Our target is a UTRA domain-containing protein from Streptomyces, or possibly one domain of it: MTAGEPVLRRSRVYRDEHTHAVISHSTSWIPASFAEQLPELVMGKRLSGGTSIDVITRHTGRPVAQRFSSMWARITTPADAGTLEIPEDARAAVIVLTVRVVDTNGMTIEYGVDVGGPGSRWAKEESVG

Our starting binder is a nanobody: QVQLVESGGGLVQAGASLRLSCAASGSTTFWTTDEMGWYRQAPGKQRELVAAIIFGDGDTNYADSVKGRFTISRDRAKNMVYLQMNSLKPEDTAVYYCNFLREGPFSSINSWGQGTQVTVSS

We number sequentially along each chain, without an antibody scheme. The site combines target strands, including Y14, I95 and L97, with loops around E17 and L47. The binder's CDR1 lies along target residues 14 to 17, CDR2 reaches L47, and CDR3 settles on the strands. Every structure and binding effect here is computed, and none is measured. Each candidate is compared with the reference, our best design so far.

## Candidate 1

We begin with L101N and S108K in CDR3, and predicted affinity is higher. L101 rested on the target's G50, but neither new side chain holds a steady contact. Elsewhere, binder E35 gains a hydrogen bond to the target's S48 backbone, while binder E103 loses its salt bridge to R12. These mixed changes leave the gain unexplained. Both swaps enter the reference.

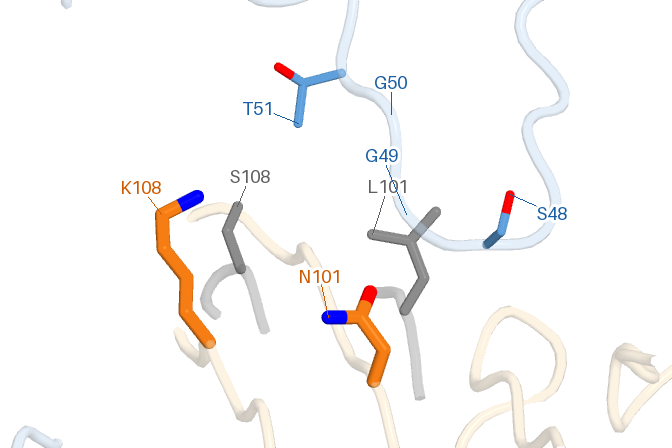
L101N and S108K beside target residues S48 to T51, with old side chains gray, new ones orange and the target's residues blue. In every panel, a dashed line is a polar contact in that particular model; a bond that most other predictions lack is treated as absent in the text.

## Candidate 2

T29E, T32W and F55Y together are predicted to be severely damaging. T32 paired backbones with the target's R15 and, like binder F55, lay against E17. Now no reliable pose emerges. A bulky tryptophan, or a glutamate near the target's acidic D16, might disturb this edge, but we can only speculate.

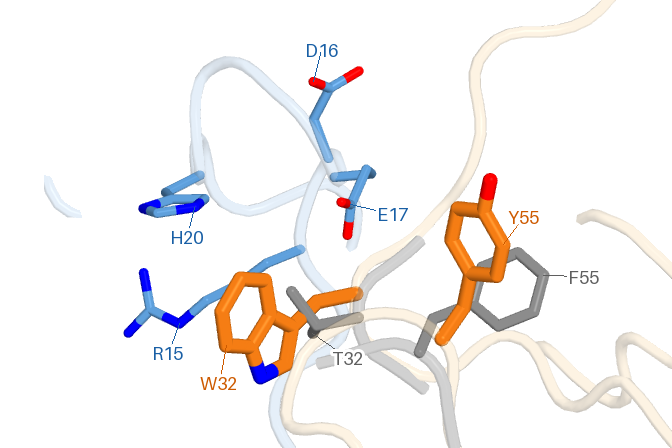
T32W and F55Y near target residues R15, D16, E17 and H20.

## Candidate 3

With E103Y and F106S, predicted affinity is much lower. Tyrosine still meets the target's T51, as glutamate did. F106, however, nestled among target residues including M71, I95, L97 and W122, and serine reaches only W122. Vacating that greasy pocket is the likely cost, though the swaps are not tested separately.

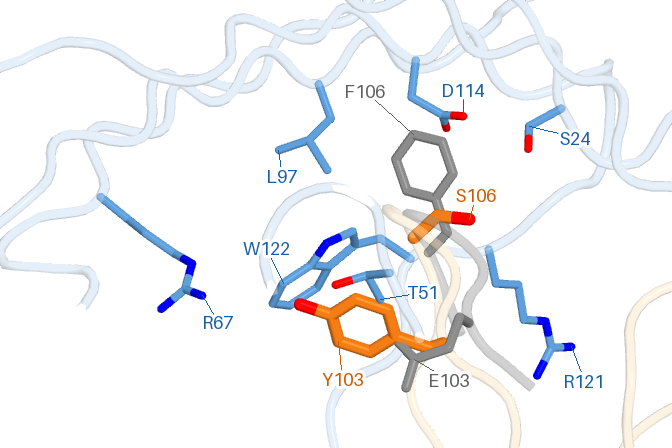
F106S and E103Y with target residues including T51, L97, D114 and W122.

## Candidate 4

Next come A52G in CDR2 and P105G and S107G in CDR3, a combination predicted to be advantageous. P105 sat against the target's Y14 and D114, which glycine merely brushes. Positions 52 and 107 offer little contact before or after. Binder Y39 gains a hydrogen bond to the target's G49 backbone, so perhaps the added flexibility lets the binder settle differently. We carry all three forward.

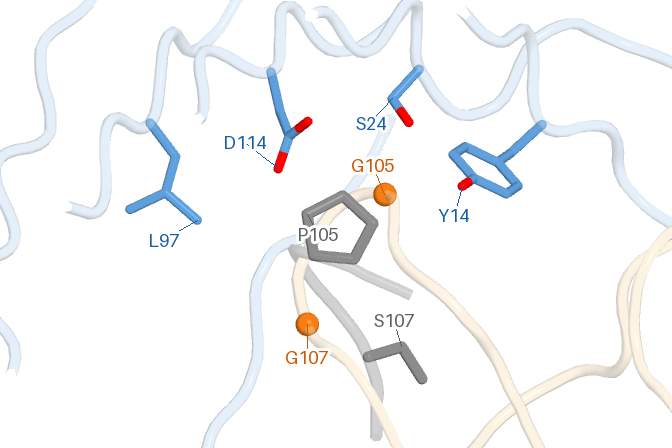
P105G and S107G near target residues Y14, S24, L97 and D114.

## Candidate 5

E35I and F55L give a much lower predicted affinity. In CDR1, E35 lay against the target's R46 and L47 and hydrogen-bonded to the L47 backbone. Isoleucine has no polar group for that job and just grazes R46. Leucine also loosens the contact F55 made with target E17, so either loss could matter.

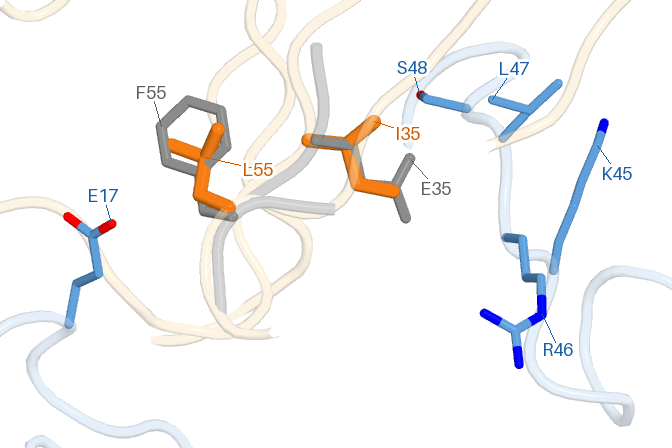
E35I and F55L with target residues E17 and K45 to S48.

## Candidate 6

For W31Y and N61F, predicted affinity is higher. Tyrosine keeps tryptophan's contacts with the target's Y14 and I23. In CDR2, phenylalanine leans on target L47, which asparagine hardly reached, and binder F106 adds contacts with I23 and S24. Closer packing may help, although neither swap can claim the credit alone. This becomes the reference.

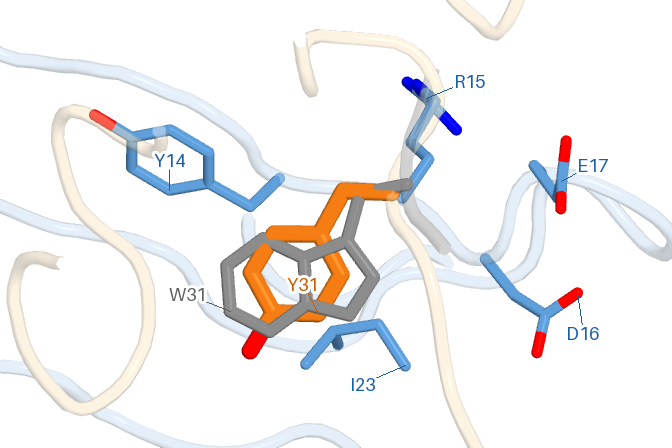
W31Y among target residues Y14 to E17 and I23.

## Candidate 7

Combining T28G with G105P is predicted to be damaging. Position 28 gives up only a faint touch on the target's R121. Proline presses closer than glycine to target Y14, S24 and D114, but its neighbour F106 loses I23 and I95. A stiffer loop may seat that ring less well.

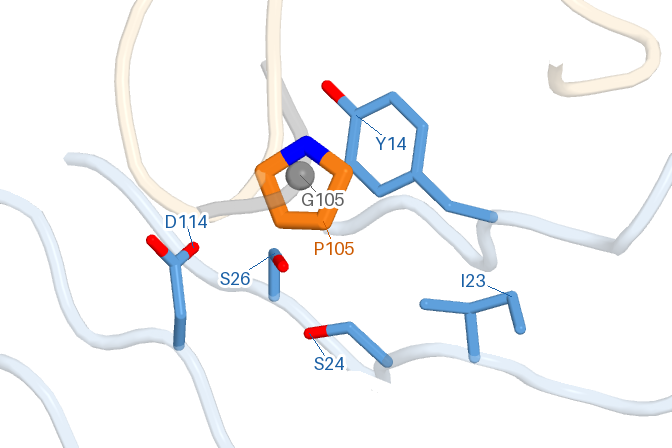
G105P beside target residues Y14, I23, S24, S26 and D114.

## Candidate 8

When we pair G104N with G105P, predicted affinity is far lower. The backbone of G104 hydrogen-bonded to the target's Y14, whereas asparagine simply rests against it. Proline now meets target Y14, S26 and S28, and binder F106 loses I23 and S24. This turn may need glycine's backbone freedom.

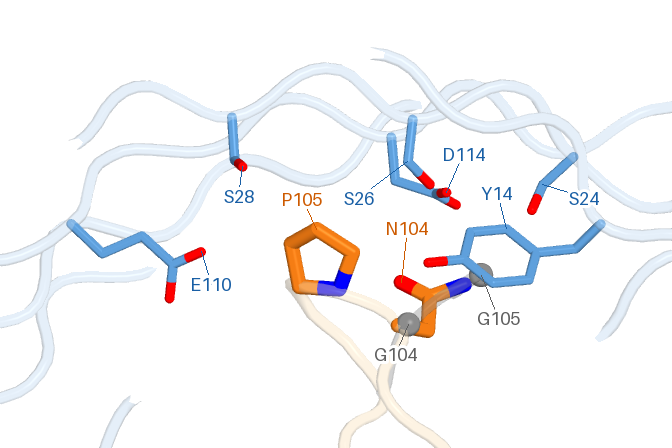
G104N and G105P near target residues Y14, S26, S28 and D114, with the old binder laid onto the new pose.

## Candidate 9

The swaps Y31R, N101G and K108S are predicted to be strongly damaging. Arginine preserves the contacts with target Y14 and I23. In the current reference, though, N101 hydrogen-bonds to the target's G50 backbone, and K108 hydrogen-bonds to S52 and forms a salt bridge with E110. Glycine and serine keep none of this, which plausibly explains the drop.

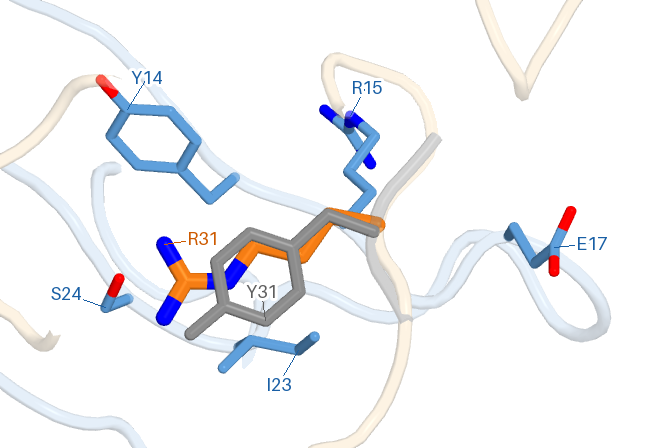
Y31R with target residues Y14, R15, E17, I23 and S24.

## Candidate 10

Predicted affinity is much lower with F61N and E103G. Position 61 trades packing on the target's L47 for a hydrogen bond to R46. E103 made a salt bridge with target R10 and hydrogen bonds to the side chain and backbone of S52, all beyond glycine's reach. Losing that polar anchor probably contributes.

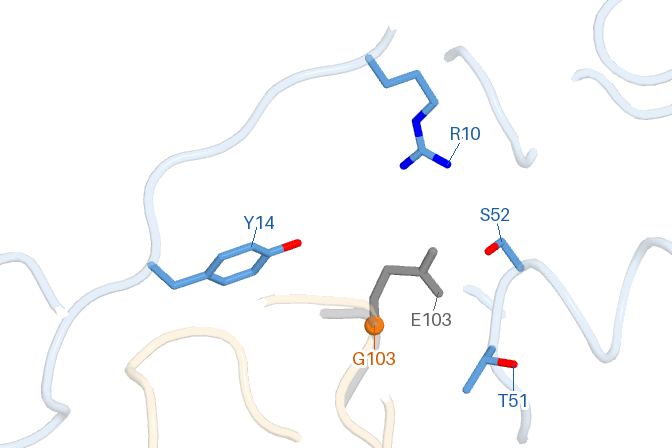
E103G near target residues R10, Y14, T51 and S52.

## Candidate 11

T29I with F61I is predicted to be tolerated, scarcely changing the result. Position 29 still only skims the target's D16 and I23, now also R121. Isoleucine at 61 covers target L47 as phenylalanine did, so an aromatic ring seems unnecessary there. We keep the reference.

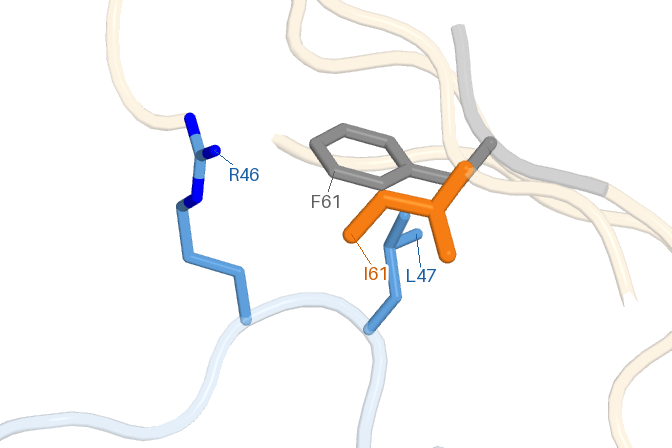
F61I beside target residues R46 and L47.

## Candidate 12

Now take E103V and I109Y, for which predicted affinity is lower. Valine can neither pair with the target's R10 nor hydrogen-bond to S52, and it finds no lasting contact. Tyrosine, like isoleucine, only grazes target T51. That points toward position 103, though binder G104 and F106 also lose contacts.

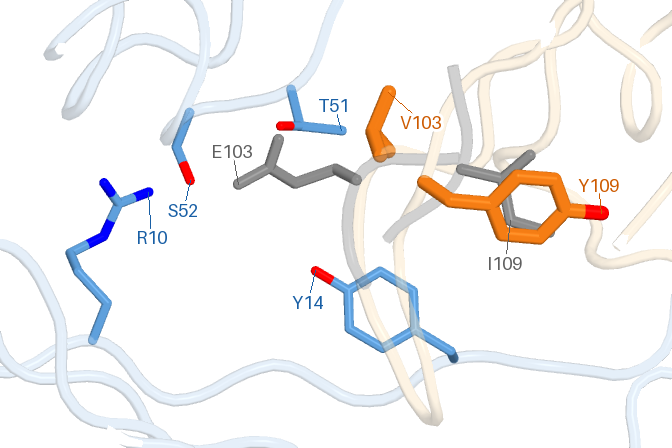
E103V and I109Y with target residues R10, Y14, T51 and S52.

## Candidate 13

F61R and I109K leave predicted affinity about the same. Arginine exchanges packing on the target's L47 for hydrogen bonds to its backbone and to S48, while approaching the like-charged R46. Binder E35 shifts from L47 to a salt bridge with R46, and position 109 stays peripheral. Gains and losses appear to balance, and the reference stands.

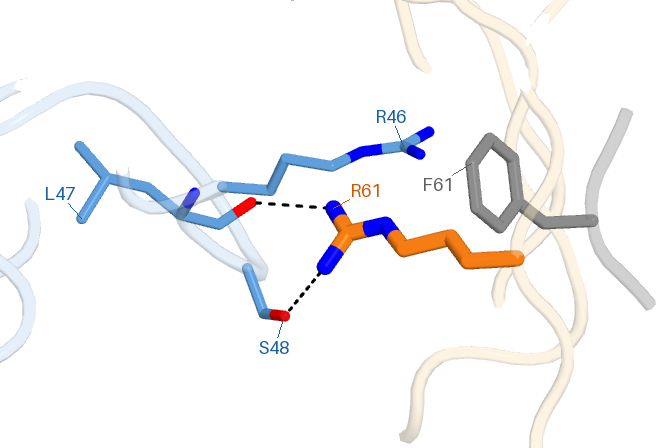
F61R next to target residues R46, L47 and S48.

## Candidate 14

Together, Y31T and K108Y are predicted to be very damaging. Threonine keeps the target's Y14 but exchanges I23 for R15. Tyrosine at 108 retains target T51, yet loses lysine's contact with I53, hydrogen bond to S52 and salt bridge with E110. Both the smaller side chain and the missing charge could be costly.

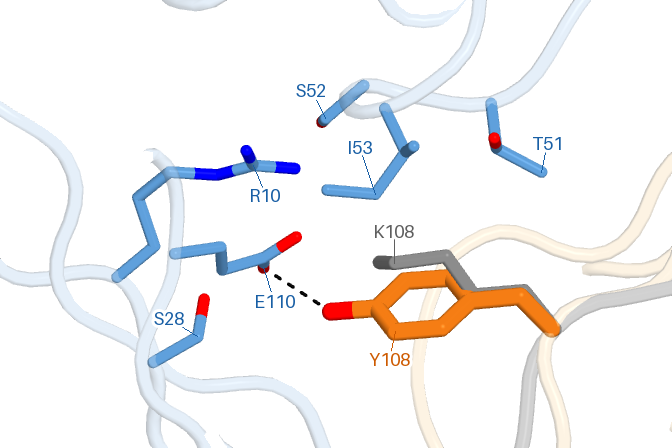
K108Y among target residues including R10, T51, S52, I53 and E110.

## Candidate 15

T32S plus G105P yields lower predicted affinity. Serine keeps the backbone pairing with the target's R15 but, lacking threonine's methyl group, no longer packs against R15 or E17. Proline again lies closer to target Y14, S24 and D114, and again binder F106 loses I23. Proline's return is suspect, though never tested alone.

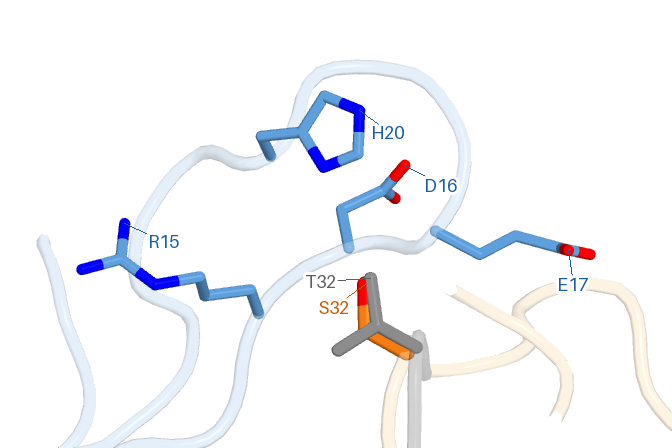
T32S beside target residues R15, D16, E17 and H20.

## Candidate 16

The pair E103S and F106W is predicted to be damaging. Serine hydrogen-bonds to the target's Y14 in place of glutamate's links to R10 and S52. Tryptophan still occupies the pocket at target I95, L97 and W122 and bonds to the R121 backbone, but loses S24 and the hydrogen bond to D114. With the pocket still filled, position 103 may carry much of the cost.

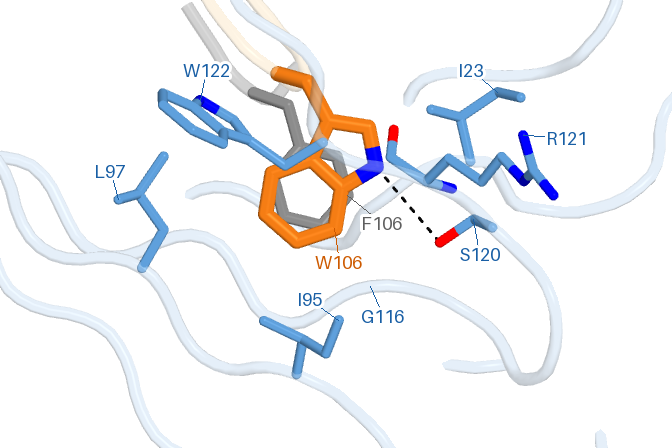
F106W among target residues including I23, I95, L97, R121 and W122.

## What the target wants

Candidate 6 is our best design, carrying W31Y, A52G, N61F, L101N, P105G, S107G and S108K. Its modelled interface is confident, and its predicted affinity is far higher than at the start: QVQLVESGGGLVQAGASLRLSCAASGSTTFYTTDEMGWYRQAPGKQRELVAGIIFGDGDTFYADSVKGRFTISRDRAKNMVYLQMNSLKPEDTAVYYCNFNREGGFGKINSWGQGTQVTVSS

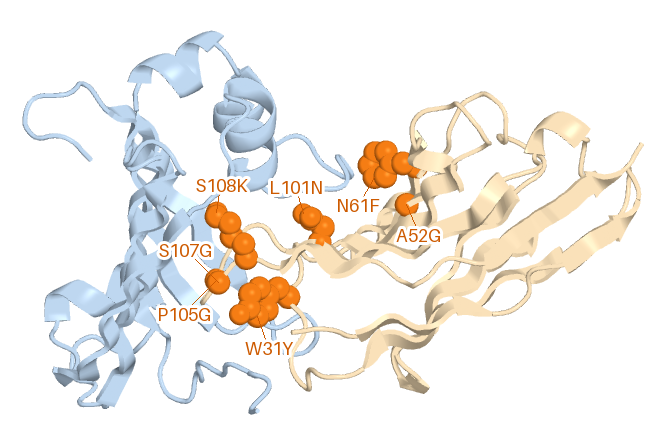
The whole final complex, with the target pale blue, the binder pale orange and side chains that differ from the start as orange spheres.

Since swaps always come in groups, our advice on single positions is inference. In CDR3, the predictions favor phenylalanine at 106 for the target's pocket around I95, L97 and W122, with glycines at 104 and 105 leading into it. They favor glutamate at 103 and lysine at 108, opposite the target's R10 and E110, and asparagine at 101 against the G50 backbone.

In CDR1, they favor an aromatic at 31 over target Y14 and I23, threonine at 32 along R15, and glutamate at 35 by the L47 loop. Binder Y39 also holds that loop, while binder R74 and R76 pair with target E17. Position 61 accepts hydrophobic side chains or arginine, and 109 seems permissive.

The predictions argue against a small residue at 106, removing the charges at 35, 103 or 108, and stiffening the glycine turn with proline.